# Editing a minibinder against a Bclasvirinae DNA methylase

The surface covered by the binder had two parts: the exposed edge of a β-strand and, beside it, a largely hydrophobic helical face bordered by arginines. It belonged to a DNA methylase from Bclasvirinae, of which the sequence below may be a single domain. The structures described here were computed, and every effect on binding is likewise a prediction rather than a measurement.

Target: MIRETYVSAAAGETDAVIIETDPTLAEVGVSMFSAFDQPELEAALDASQVGAIVRQLTTWLAERAR

Starting binder, 92 residues: GSPVELSEGTTSREAIAALYELAGSPNVEREASDEERVYRIDLSDLPEDARVEAFVIAFIAALLRAVEDPRSSRAEVRLSGDRIVLSIEYLA

In silico complex, binder last:
């Protein structure tokens, strides 16, 4: 994996959202990172919560298309 | 951009297809192996509001995949300059 670790500052600085799964866990891990490879938000979501977020975001997308 | 409609029944594959359609980007840099898939979406020609929508769609695609295929994996949605990179690594 070329896994570009978050690179500080300069031209390499990026933001990312990380989504991790494990078949032994019922929840999906969601993390948001900013520069300097520090997590700014972490959450564990079950399938119902993931579904609700997807529905809210798809509704939001549809309303903007008008 | 073209109108893109996603619904409750949308799959991760459909969301990825919608993402490429919105961007007007061919699926040129999809890299795949037994352990990794990478989708690169060029946003250079999109206005700012469409770029936000593209990121949201990429996030939806990653969330849907996490539910559809719960194997040990790490998906990353990265915004770097004018490009979204969605990468999925399966952990053996």
């Amino acid at each position: 994996m070329i896994r570009e670790t978050y690179v500080s500052a300069a031209a390499g600085e990026t933001d990312a959202v990380i989504i991790e799964t494990d078949p032994t866990l019922a929840e999906v891990g969601v993390s948001m990172f900013s520069a300097f490879d520090q997590p700014e938000l972490e959450a564990a979501l079950d399938a119902s919560q993931v579904g609700a977020i997807v529905r809210q975001l798809t509704t939001w997308l549809a309303e903007r298309a008008r | 951009g073209s109108p893109v409609e996603l619904s409750e029944g949308t799959t991760s594959r459909e969301a990825i297809a919608a993402l490429y359609e919105l961007a007007g980007s061919p699926n040129v840099e999809r890299e795949a192996s037994d352990e990794e898939r990478v989708y690169r979406i060029d946003l250079s020609d999109l206005p700012e509001d469409a770029r936000v929508e593209a990121f949201v769609i990429a996030f939806i695609a990653a969330l849907l995949r996490a539910v559809e295929d719960p194997r040990s994996s790490r998906a990353e949605v990265r915004l770097s300059g004018d490009r979204i990179v969605l990468s999925i690594e399966y952990l053996a």

In the starting model, the binder's second strand paired with the target backbone from Asp15 to Thr21, while its second helix lay against target residues including Val54, Leu57 and Leu61. Each mutant was made from the best design so far, called the template, and its edits were carried forward only if it became the new template.

1. With Val56→Arg + Ala75→Val included, the binder was predicted to fall far short of the template. No reliable complex emerged. Binder Val56 had nestled against target Leu57, Trp60 and Leu61, where a charge would probably be costly to bury, although the strand edit at 75 may have contributed.

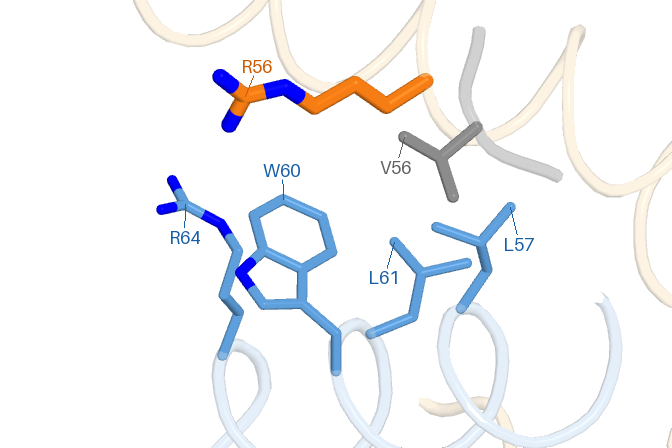
Val56→Arg near target Leu57, Trp60, Leu61 and Arg64, with the old side chain gray, the new one orange and target residues blue. Each close-up shows one of several predicted models, with close polar atoms joined by dashes; the discussion ignores those that don't recur across predictions.

2. The computed result for Leu63→Lys + Arg78→Val was much weaker binding. Binder Leu63 had touched target Ile19, Val50 and Val54, and binder Arg78 had hydrogen-bonded to target Thr14. The mutant could not be placed with confidence; a lysine among nonpolar groups or the missing hydrogen bond could be responsible.

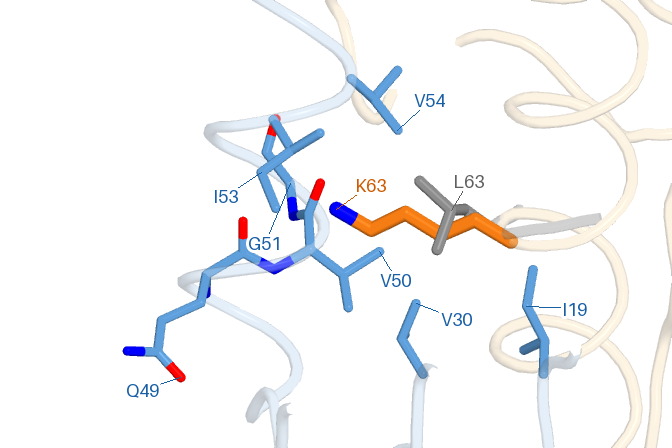
Leu63→Lys, overlaid on the template's pose, near target Ile19, Val50 and Val54.

3. Predicted affinity following Val56→Phe + Ile60→Trp + Arg74→Val turned out far lower. The docking became uncertain. Binder Val56 and Ile60 had both met target Leu57, so two large rings plausibly crowded the helices apart. The third edit also removed an arginine that had lain across target Ile18 and Glu20.

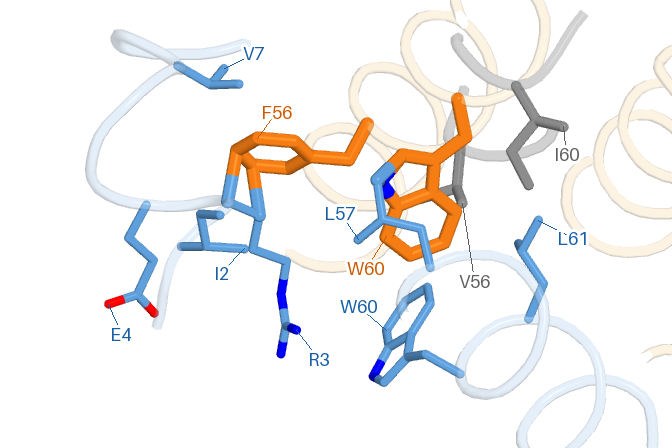
Val56→Phe + Ile60→Trp near target Leu57, Trp60 and Leu61.

4. Glu53→Tyr probably made little difference to binding, according to the prediction. Binder Glu53 had touched target Leu61 and formed a salt bridge with Arg64. Tyrosine lay against target Trp60, Leu61 and Arg64, and the binder's N-terminal segment gained contacts nearby. This broader packing may have offset the lost charge pair. The edit was not kept.

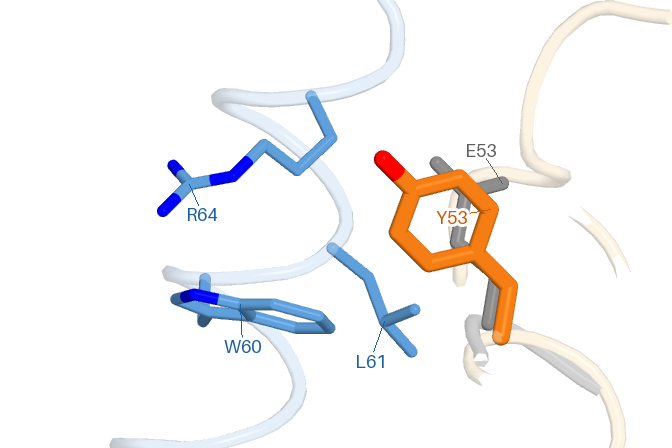
Glu53→Tyr beside target Trp60, Leu61 and Arg64.

5. Modelled binding after Leu6→His + Ala66→Asn was far worse than that of the template. Binder Leu6 had rested on target Thr58, and binder Ala66 on target Val28. More polar side chains may have suited these sites poorly, but without a dependable structure the cause remained open.

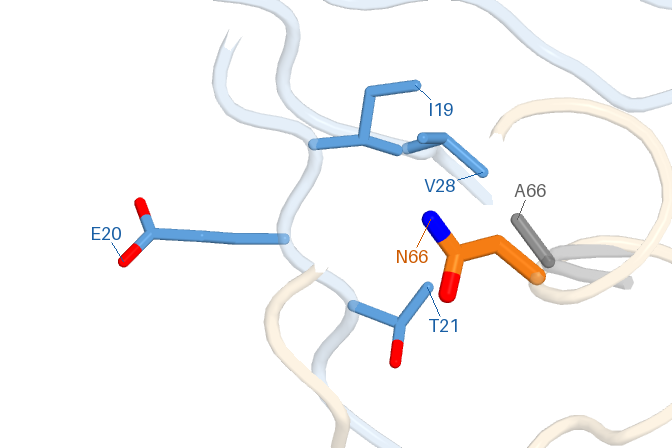
Ala66→Asn near target Ile19, Glu20, Thr21 and Val28.

6. Next to the template, the Phe59→Tyr + Val77→His mutant was predicted to bind far worse. It had no well-defined bound position. Binder Phe59 had sat among target Val17, Ile19, Val30 and Leu57, while binder Val77 paired with the backbone of that same Val17. Both edits brought polar groups toward a hydrophobic cluster, where they probably lacked partners.

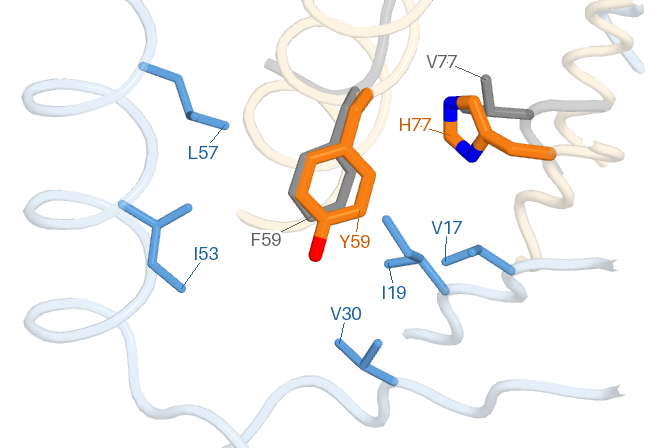
Phe59→Tyr + Val77→His near target Val17, Ile19, Val30 and Leu57.

7. Carrying Glu8→Ser + Leu63→Ala + Arg78→Glu, the binder was expected to underperform the template by a wide margin. No trustworthy arrangement was found. The edits removed, respectively, the salt-bridge partner of target Arg55, the bulk against target Ile19, Val50 and Val54, and the hydrogen-bond donor to target Thr14. Any of these could have mattered.

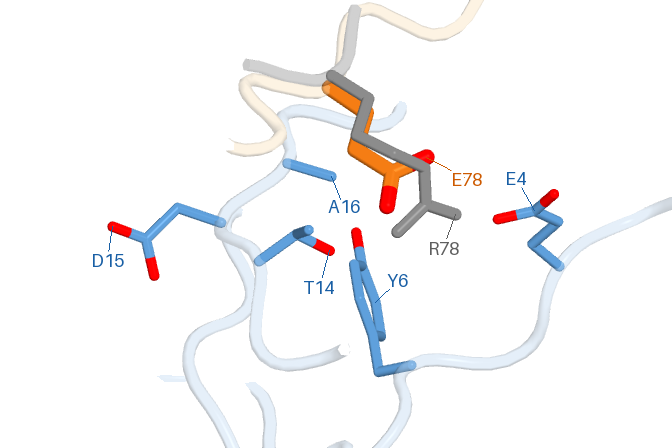
Arg78→Glu, overlaid on the template's pose, near target Thr14, Asp15 and Ala16.

8. Computation for Leu91→Arg gave tighter binding. The leucine had made no lasting target contact, whereas arginine hydrogen-bonded to target Thr21, including its backbone, and lay against Pro23. Nearby, binder Ser72 gained a hydrogen bond to target Thr21 as binder Arg71 and Ser73 gave some up. The long, donor-rich side chain apparently secured this end of the strand pair. This mutant became the template.

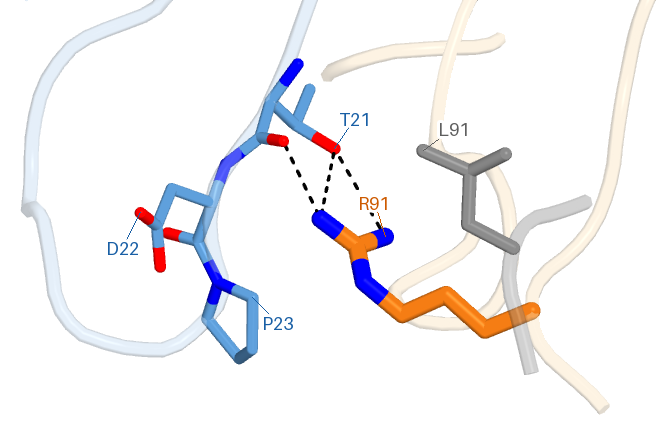
Leu91→Arg near target Thr21, Asp22 and Pro23, with the earlier binder overlaid on the new pose.

9. Affinity following Leu6→Met + Phe59→Pro + Arg74→Lys came out far lower in the prediction. The complex could not be modelled reliably. Proline was the likeliest cause, though untested alone, since it removed the ring from the target's hydrophobic cluster and tends to break helices.

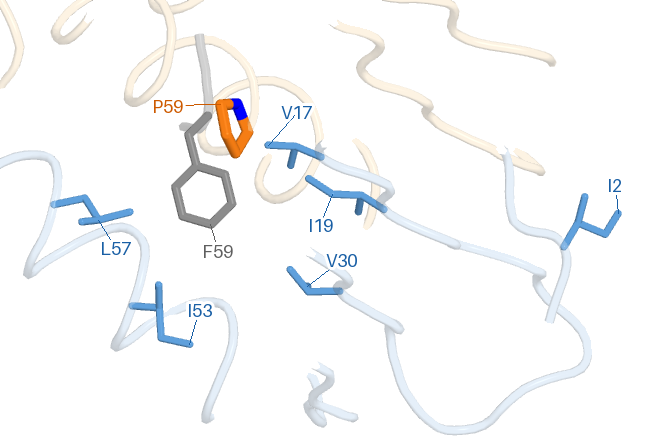
Phe59→Pro near target Val17, Ile19, Val30 and Leu57.

10. Phe55→Leu was predicted to impair binding. The binder's ring had reached target Ile2 and Val17, but leucine held no consistent contact, suggesting that hydrophobicity without reach was insufficient. A backbone hydrogen bond between binder Asp49 and target Arg64 also disappeared.

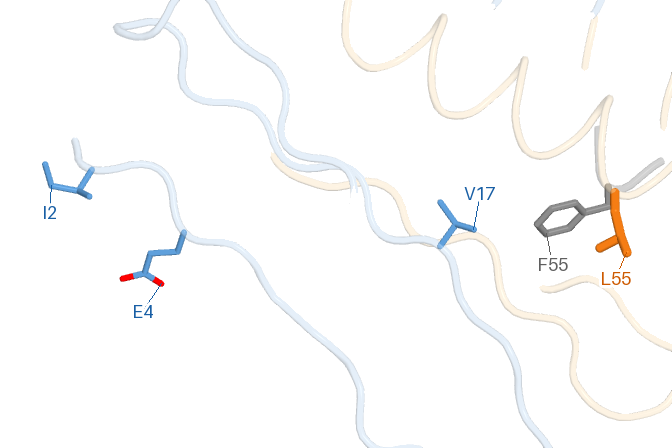
Phe55→Leu near target Ile2, Glu4 and Val17.

11. Predicted binding after Glu53→Gln was much poorer than that of the template. Glutamate had touched target Trp60, Leu61 and Arg64, forming a salt bridge with the last. Glutamine kept only the Leu61 contact, and the binder shifted. Unlike tyrosine, it seemingly offered no extra packing to repay the lost charge.

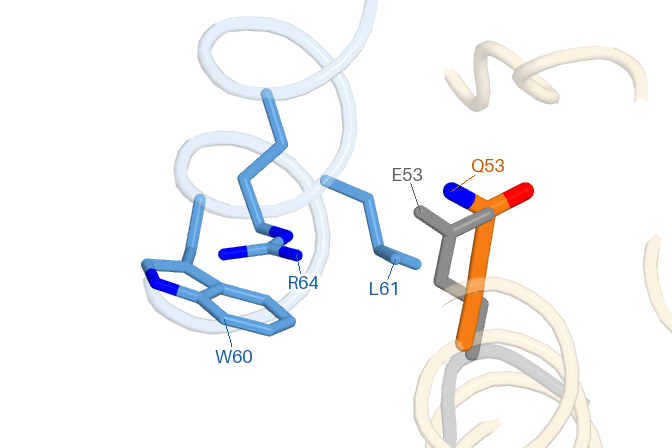
Glu53→Gln beside target Trp60, Leu61 and Arg64.

12. Compared with the template, the Glu29→Arg + Ser72→Val mutant bound better in the model. The contacts did not explain why: binder position 29 had no stable target partner before or after, and position 72 simply kept its backbone hydrogen bond to target Thr21. Both edits entered the template.

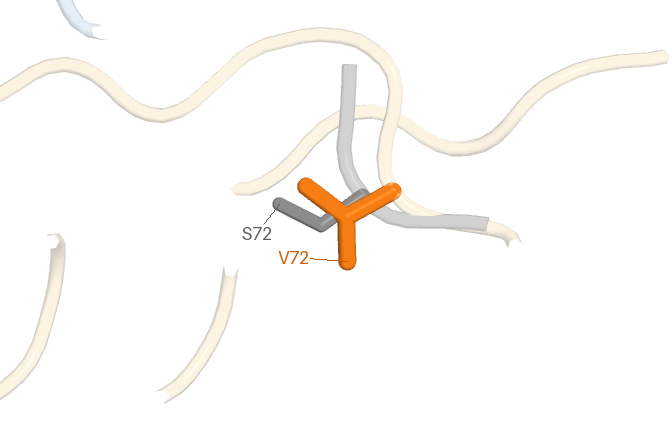
Ser72→Val, with no target residue near enough to be drawn.

13. With Ser73→Val in place, the binder was predicted to underperform the template. Backbone pairing with target Thr21 survived, but binder Glu53, Phe59 and Arg91 lost packing against target Trp60, Met32 and Thr21, respectively. The branched side chain may have subtly altered how the binder sat.

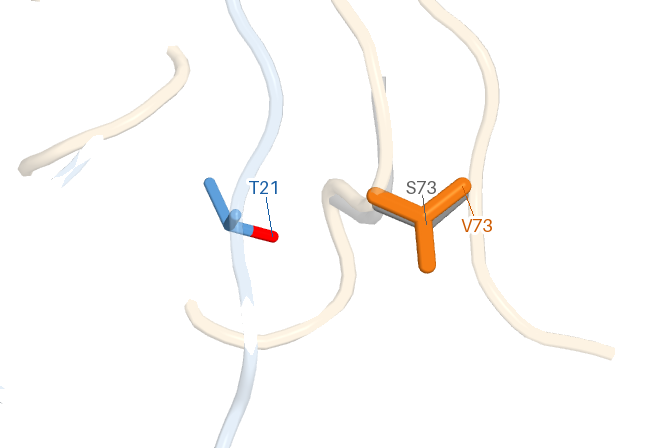
Ser73→Val beside target Thr21.

14. Computed binding for Glu53→Arg + Phe59→Tyr + Val77→Phe was far weaker. No convincing complex formed. Arginine would have faced the like charge of target Arg64, and the other edits added bulk near target Val17. Both mutants bearing Tyr59 had now fared badly, although neither isolated it.

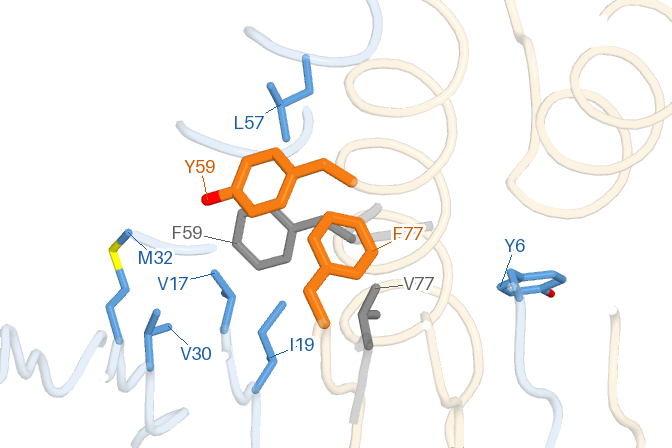
Phe59→Tyr + Val77→Phe near target Tyr6, Val17, Met32 and Leu57.

15. Modelled affinity following Glu8→Asn + Leu79→Val + Arg91→Glu proved much lower. Binder Asn8 only grazed target Arg55, and binder Glu91 lost the hold on target Thr21 and Pro23. Since binder Val79 preserved backbone pairing with target Asp15, the two charge changes were the more plausible causes.

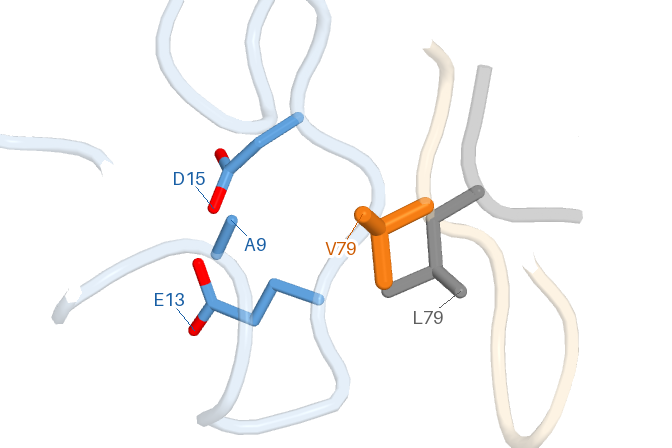
Leu79→Val near target Ala9, Glu13 and Asp15.

16. Glu53→Met + Arg74→His probably weakened binding, by the model's estimate. Methionine retained packing with target Trp60, Leu61 and Arg64 but could form no salt bridge. Histidine still touched target Ile18 but no longer Glu20. Either loss of charge complementarity could have contributed.

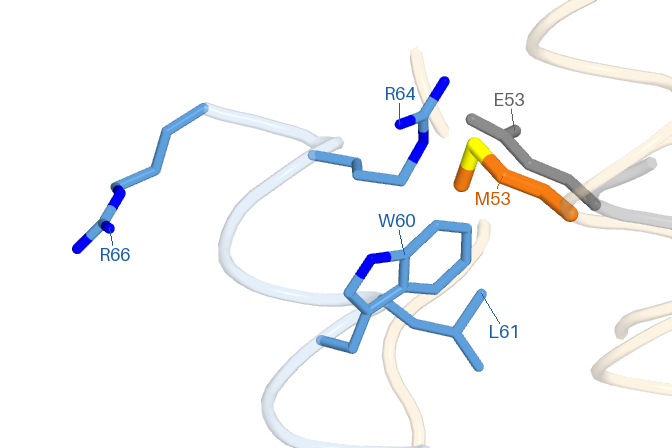
Glu53→Met near target Trp60, Leu61, Arg64 and Arg66.

17. Expected binding after Asp49→Glu + Leu79→Phe + Arg91→Lys was worse than that of the template. Binder Glu49, like the aspartate, merely brushed target Arg64, and binder Phe79 gained a contact with target Val7. Lysine lost the hydrogen bond to target Thr21, suggesting that positive charge alone could not replace arginine's guanidinium group.

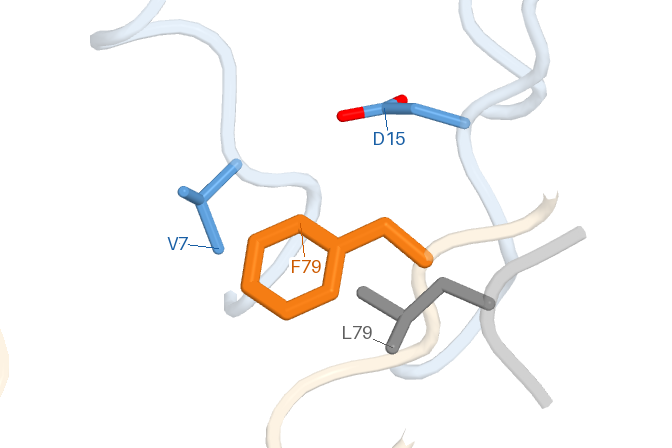
Leu79→Phe near target Val7 and Asp15.

18. Beside the template, the Arg91→Gly mutant was computed to bind less well. Contacts with target Thr21 and Pro23 vanished, and a new salt bridge between binder Asp49 and target Arg64 evidently did not compensate. This single edit supported a direct role for the binder's arginine side chain.

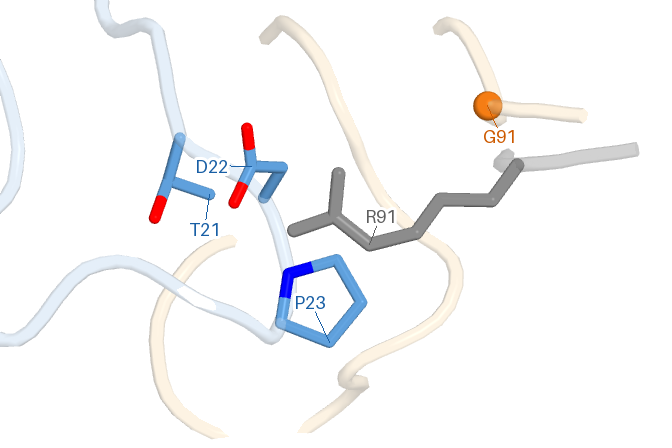
Arg91→Gly near target Thr21, Asp22 and Pro23.

19. With Val4→Ile + Asp49→Glu + Ala75→Leu included, the binder was predicted to outbind the template. Binder Glu49 now formed a salt bridge with target Arg64, and binder Leu75 added side-chain packing to its backbone pairing with target Ile19. Binder position 4 still made no steady contact, while binder Leu6 and Phe59 lost touch with target Thr58 and Ile19, respectively. The longer acid and the larger hydrophobe may both have helped, though neither was tested alone. All three edits were kept.

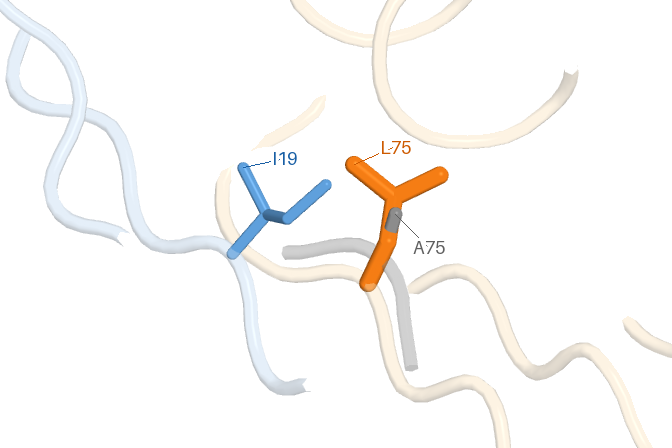
Ala75→Leu beside target Ile19.

Mutant 19 was the best design overall and was predicted to bind far better than the starting binder, through a confidently modelled interface. It carried Val4→Ile + Glu29→Arg + Asp49→Glu + Ser72→Val + Ala75→Leu + Leu91→Arg.

Final binder: GSPIELSEGTTSREAIAALYELAGSPNVRREASDEERVYRIDLSDLPEEARVEAFVIAFIAALLRAVEDPRVSRLEVRLSGDRIVLSIEYRA

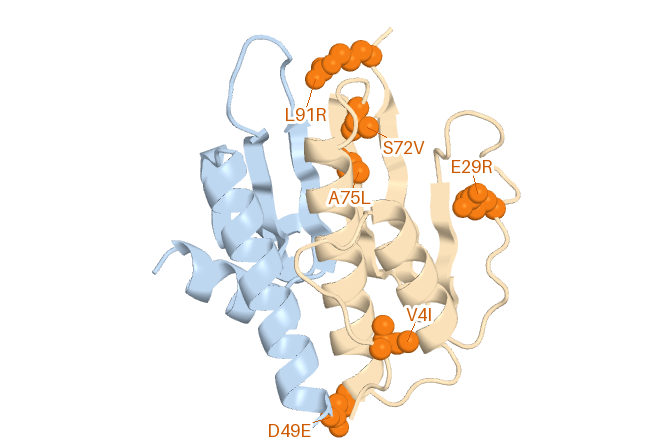
The final complex, with the target pale blue, the binder pale orange and side chains that differ from the start as orange spheres.

For this target, the predictions favored a nonpolar helical face beside a paired strand. Binder Phe55, Val56, Phe59, Ile60 and Leu63 formed the hydrophobic centre, with phenylalanine preferred to leucine at 55; the others were changed only in combinations. Binder positions 73, 75, 77 and 79 supplied backbone hydrogen bonds, with serine preferred to valine at 73 and room for leucine at 75.

At the rim, the predictions favored arginine at binder position 91, reaching target Thr21 and Pro23, and glutamate at 53, facing target Arg64, although tyrosine there did about as well in the starting design. The best design also set binder Glu49 and Glu8 against target Arg64 and Arg55, respectively. The predictions disfavored glutamine at 53, removal of the arginine at 91, and combinations that put charges, polar groups, proline or oversized rings into the hydrophobic centre.